Nanobody mutants against UniProt F1RD40

Target, from the protein with UniProt accession F1RD40: FNISVQSGYEAISQELCVVTCLKDLTSVVDIKTSSRPAMIGSLTDGSTETFWESGDEDKNKTKSITISCVKGINASYVSVHVDNSRDIGNKVTSMIFLCGKAVEDLCRIKQIDLDSRHMGWVTSELPGGDHHVIKIELKGPENTLRVRQVKVLGWKEGESIKIAGQISASVAQQKNCEA

Starting nanobody, numbered sequentially along the chain: QVQLQESGGGLVQPGSSLRLSCAASGFTFASFAMHWVRQAPGKGPEWVSSISGSGGRTNYATSVKGRFSISRDNPSKTLYLQMNSLRPEDSAVYYCAAEKYWGDSLYPSEYDYRGQGTQVTVSS

Folding the sequences together gives this model.
Amino acid sequence: FNISVQSGYEAISQELCVVTCLKDLTSVVDIKTSSRPAMIGSLTDGSTETFWESGDEDKNKTKSITISCVKGINASYVSVHVDNSRDIGNKVTSMIFLCGKAVEDLCRIKQIDLDSRHMGWVTSELPGGDHHVIKIELKGPENTLRVRQVKVLGWKEGESIKIAGQISASVAQQKNCEA
Amino acid sequence: QVQLQESGGGLVQPGSSLRLSCAASGFTFASFAMHWVRQAPGKGPEWVSSISGSGGRTNYATSVKGRFSISRDNPSKTLYLQMNSLRPEDSAVYYCAAEKYWGDSLYPSEYDYRGQGTQVTVSS
């Protein structure tokens, strides 16, 4: 049995030390959807039982989730939870991740394809630097689609790792975890 | 290898019914939206009907709405078109086509896969 690299792709592939420096920043970023903004709370409520479902506002348009970070917020990973085995009429079979300094400057980072029965998190590492906007374009064979959670992992500028943690401070100062 | 194989066409009288089938292989059928497209001699391809990957949503061209019914059976990887009240203007080669992402294609020529077609001829 191998440890699921998928569930901890970033941490496990990098010997776990990076994960201890990352925080869940989802509550401090601005999240918008291409449609049904009233359902955005389902993306951030910590439950995979609730969902955002795309709406008629997206008729003939790309369905998307857009995440905006204020100055000082540095997103390192974005994760999206979908459940195609349950959401059979709302499947997401492809996610395209984009980032940039503003919505007009978005560049494609990665496309991740999902099979028709995928259940779980889909995670993209974000490039370093001065990106402030992350966009996730969602595609599938259905006219509407569902996403059940979004998480943003990263760090805040100027926030010292509070040492309770002897380990966290030394990892952050060392910068790159030596594998 | 992707294959789409249509069948069920033929020569029929006006007002008759036909049922077309399209057998799919070589891709995950349920992950694709499916379409019927027809092409009469000397004309460009004409979109007829679409169905979502799960089958929960269907759309029809105005010229066939109320007469044609699209359906799919995902376990058997088969797409169907029930054609009722056929008219001479329905005469064409009928193709099934697959679209990976619902709504990505504006024109039938942009679909990801297309079959060889089956001839439907409606004449007295």

All structures and effects on binding here are a prediction model's estimates, not measured results.

1. Problem: The binder's Trp102, in CDR3, forms a backbone hydrogen bond with target Gly140 and rests against Pro141, Glu142 and Asn143. What happens to binding in the W102L mutant? Solution: It likely goes down, so the starting design stays. The model cannot place the mutant reliably, perhaps because leucine covers less of this target loop than the broad indole ring does.

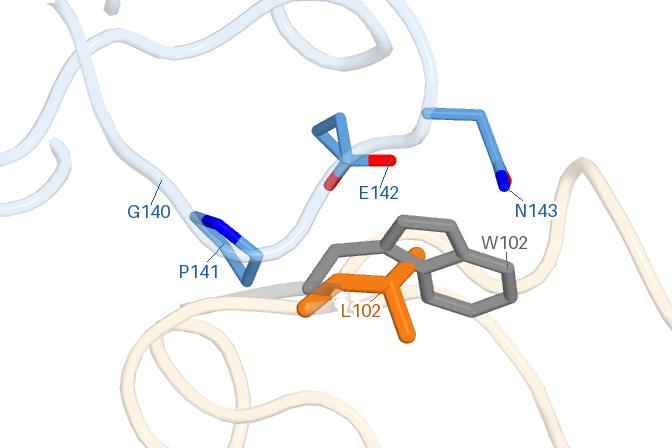
W102L beside target Gly140 to Asn143, with the old side chain gray, the new one orange and target residues blue. Each close-up shows one of several predicted models, with close polar atoms joined by dashes; the text goes by what most predictions agree on, which may be fewer bonds.

2. Problem: The backbone of binder Gly53, in CDR2, hydrogen-bonds to target Pro141 and Glu142. Should G53E be considered a downgrade? Solution: Yes, a predicted downgrade, and it is dropped. No dependable pose emerges. Glutamate may crowd this close backbone approach and repel Glu142.

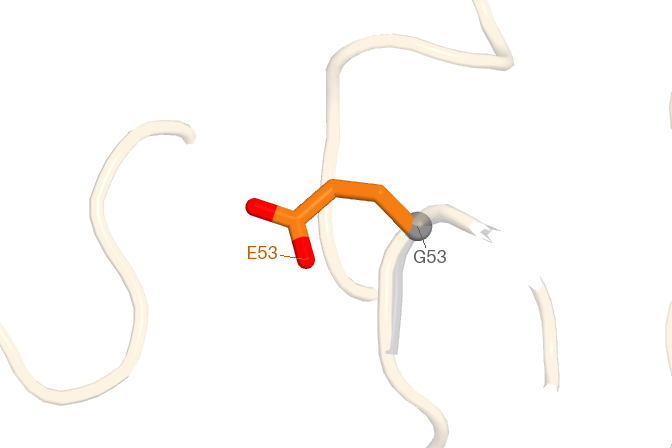
G53E, with the old binder laid onto the new pose.

3. Problem: Binder Ser31, in CDR1, only grazes target Thr93, Ser116 and Pro141. Is S31D harmful or helpful to the complex? Solution: Helpful, by prediction, and this becomes the best design so far. Asp31 forms a salt bridge with target Lys91 and lies against Ser116. A weakly engaged position probably benefits here from a charge complementary to the lysine.

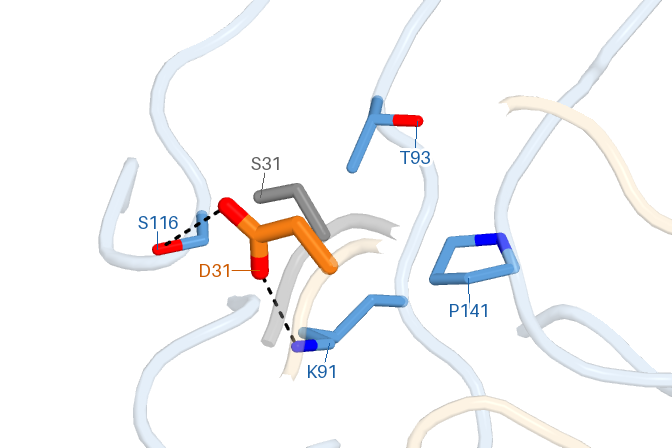
S31D with target Lys91, Thr93, Ser116 and Pro141.

4. Problem: Binder Ala30 hydrogen-bonds through its backbone to target Lys91, while Trp102 lies along the target's Gly140 to Asn143 loop. Is A30L/W102Q bad news for binding? Solution: Yes, predicted binding suffers greatly, no convincing pose remains, and both replacements are discarded. Losing tryptophan is a plausible cause, given W102L, but the share due to Leu30 cannot be separated.

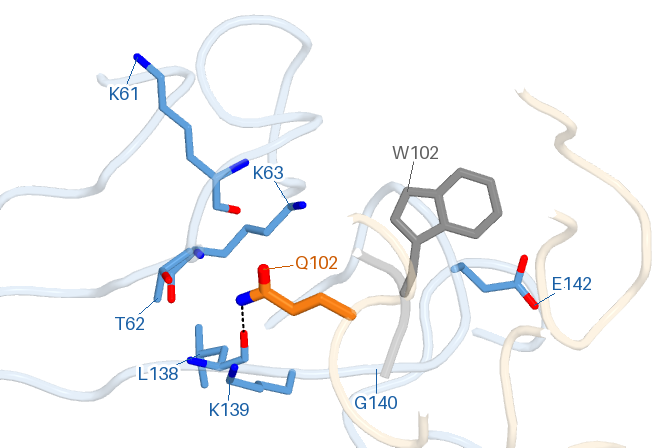
W102Q with target Lys61 to Lys63, Leu138 to Gly140, and Glu142.

5. Problem: Binder Lys100, in CDR3, brushes target Gly140 and Pro141. What is the net effect of K100N on binding? Solution: A large predicted loss, so lysine stays. The mutant's placement is uncertain, and such light contacts do not explain the drop. A long, positive side chain may help support the shape of CDR3.

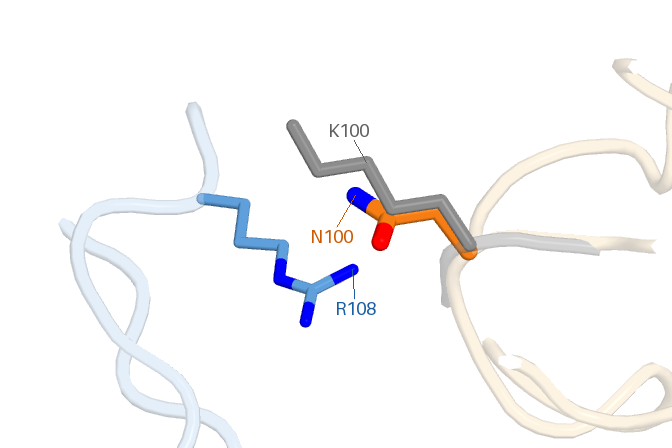
K100N with target Arg108, the old binder laid onto the new pose.

6. Problem: Binder Asp104, in CDR3, sits against Lys139 on a target strand and forms a salt bridge with it. What happens to binding in the D104N mutant? Solution: It likely falls sharply, and aspartate is kept. The model finds no trustworthy pose. Asparagine is similar in size but neutral, which suggests that the charge pairing is what matters.

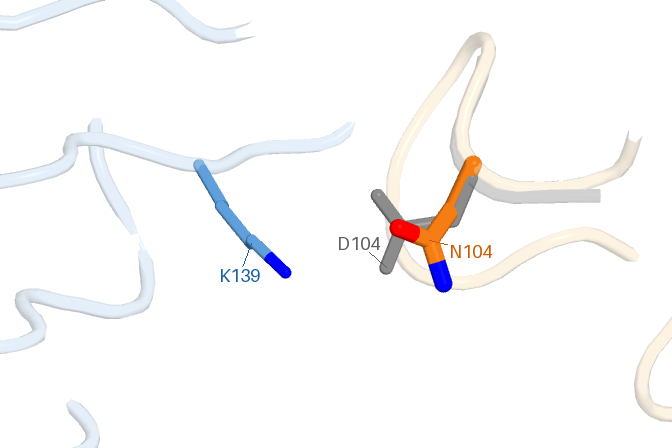
D104N with target Lys139.

7. Problem: Binder Ser52, in CDR2, touches and hydrogen-bonds to target Glu142, while Lys100 skims target Gly140 and Pro141. Is S52Q/K100W a downgrade from the best design so far? Solution: Yes, a severe one in the prediction, and it is set aside. There is no reliable pose. Glutamine may be too long to reproduce serine's hydrogen bond, and tryptophan trades charge for bulk; either or both could be responsible.

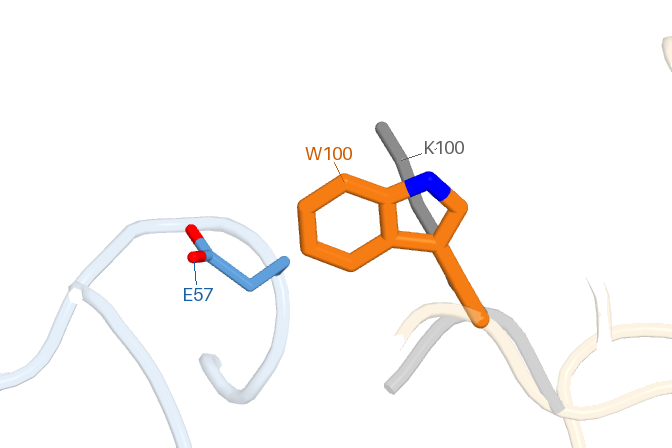
K100W with target Glu57, the old binder laid onto the new pose.

8. Problem: Binder Ala30 offers a backbone hydrogen bond to target Lys91, and Lys100 lightly meets target Gly140 and Pro141. Is A30D/K100R harmful or helpful? Solution: Helpful, as modelled, and both replacements join S31D in the best design so far. Both positions keep their contacts, and binder Ser54 now leans on target Ile88. Asp30 may add attraction toward Lys91, while arginine preserves a long, positive side chain, but neither can be credited alone.

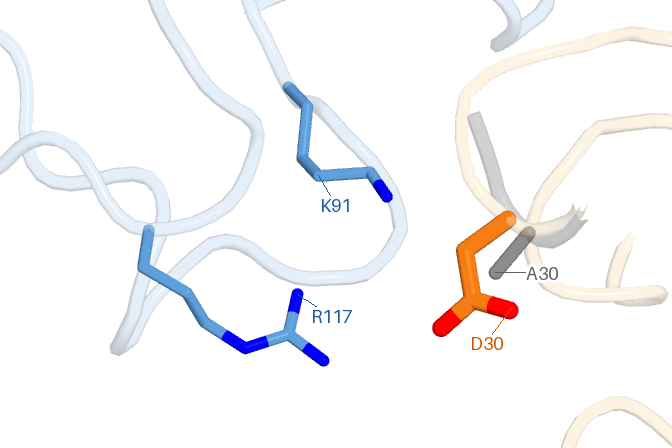
A30D with target Lys91 and Arg117.

9. Problem: Binder Phe32, in CDR1, just reaches target Pro141, and Arg100 grazes target Gly140 and Pro141. Is F32D/R100K bad news for binding? Solution: Yes, expected binding suffers badly, and the pair is rejected. The complex cannot be modelled with confidence. Earlier designs tolerate Lys100, so suspicion falls on losing Phe32, whose ring may brace the binder's loops, although this mutant does not isolate it.

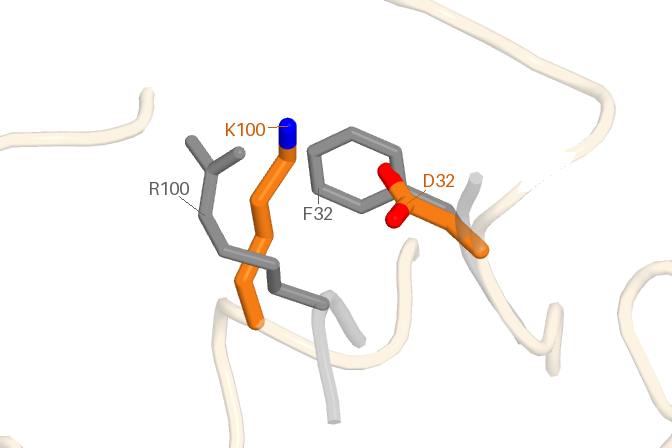
F32D/R100K, with the old binder laid onto the new pose.

10. Problem: Binder Ala33, in CDR1, makes marginal contact with target Pro141. What is the net effect of A33D? Solution: A large loss in computed binding, so alanine stays. No credible pose is found. Aspartate may bring too much bulk and an unpaired charge beside the nonpolar proline ring.

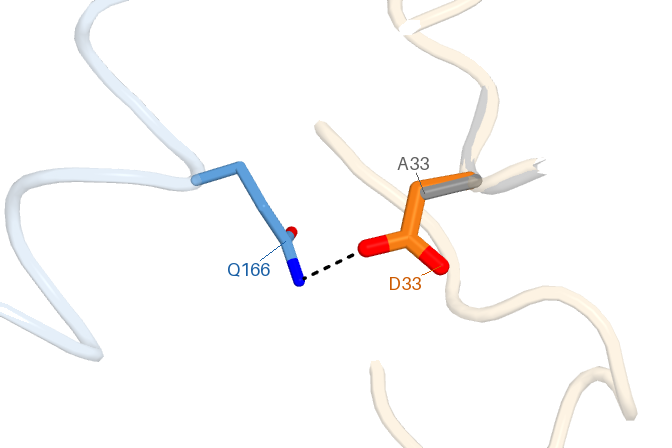
A33D with target Gln166, the old binder laid onto the new pose.

11. Problem: Binder Arg57, in CDR2, rests on target Asn143. What happens to binding in the R57Q mutant? Solution: It likely stays put, and the replacement is not adopted. Gln57 keeps that contact and hydrogen-bonds to target Thr144. Binder Asp31, Gly53 and Trp102 gain hydrogen bonds to target Ser116, Glu142 and Asn60, respectively, but Trp102 loses its packing against Pro141. These changes may offset one another, and arginine's charge seems dispensable.

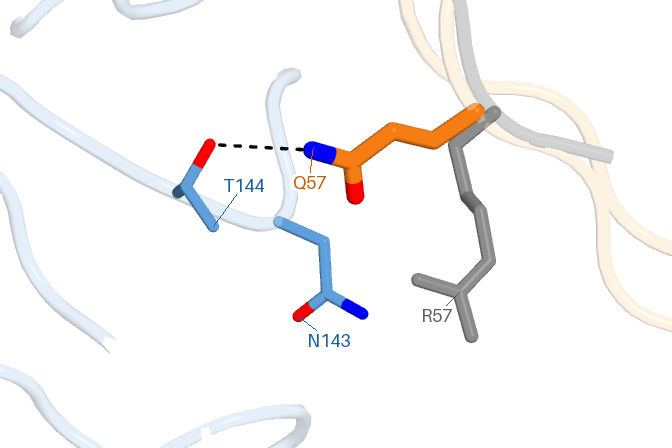
R57Q with target Asn143 and Thr144.

12. Problem: Binder Arg57 still lies against target Asn143. Should R57H be considered a downgrade? Solution: No, a slight predicted upgrade, which is carried forward. His57 also contacts Asn143, so the contacts do not explain the difference. Its compact ring may settle there a little more readily than flexible arginine or glutamine.

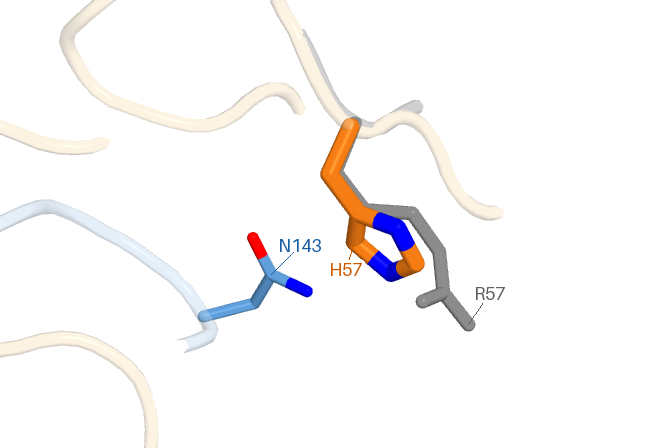
R57H with target Asn143.

13. Problem: Binder Gly103, between Trp102 and Asp104, has no lasting contact with the target. Is G103N harmful or helpful? Solution: Harmful, by prediction, so glycine remains. Asn103 finds no steady partner either, but neighbouring Asp104 loses its packing and salt bridge with target Lys139. It instead meets target Lys59 and Asn60, hydrogen-bonding to the latter's backbone. Glycine probably permits a turn that aims Asp104 at Lys139.

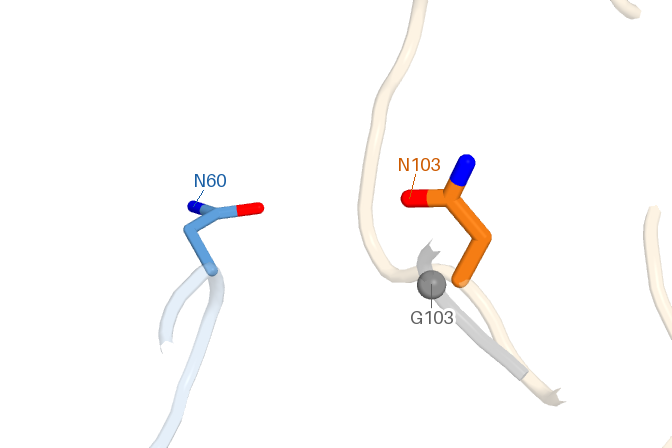
G103N with target Asn60.

14. Problem: Binder Asp31 forms a salt bridge with target Lys91. Is D31S bad news for binding? Solution: No, the prediction is about neutral, and Asp31 is retained. Ser31 only brushes target Thr93, Ser116 and Pro141, but binder Asp30 and Tyr101 gain hydrogen bonds to target Ser116 and Gln111, respectively. These bonds, and the charge Asp30 now supplies near Lys91, may explain why Asp31 matters less than in mutant 3.

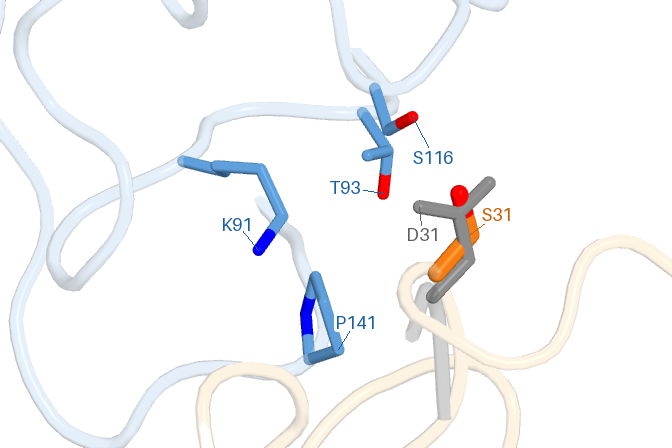
D31S with target Lys91, Thr93, Ser116 and Pro141.

The best design overall is A30D/S31D/R57H/K100R: QVQLQESGGGLVQPGSSLRLSCAASGFTFDDFAMHWVRQAPGKGPEWVSSISGSGGHTNYATSVKGRFSISRDNPSKTLYLQMNSLRPEDSAVYYCAAERYWGDSLYPSEYDYRGQGTQVTVSS

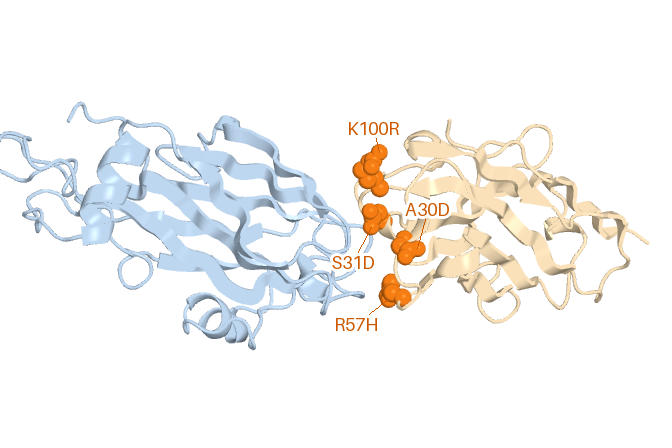
The final complex, target pale blue and binder pale orange, with the A30D/S31D/R57H/K100R side chains as orange spheres.

This design is predicted to bind far better than the start, with moderate confidence in its interface. The predictions favor a binder that holds the target's Gly140 to Asn143 loop with both CDR2 and CDR3. Small residues, Ser52, Gly53 and Ser54, supply hydrogen bonds around target Glu142, while the large aromatic Trp102 covers the loop. Binder Tyr101, never varied here, lies against target Ser94, Lys139 and Gly140, and histidine is slightly preferred at binder position 57.

The predictions also favor acidic side chains facing the target's lysines: Asp104 for Lys139, and an aspartate in CDR1 near Lys91, where Asp31 seems optional once Asp30 is present. Residues with little direct contact appear to matter too, so the favored binder keeps Gly103, a small Ala33, arginine or lysine at 100 and, less certainly, Phe32. The changes to avoid, by these predictions, are shrinking Trp102, neutralizing Asp104, putting asparagine at 100 or 103, and placing acids at 33 or 53, close to the target's Pro141.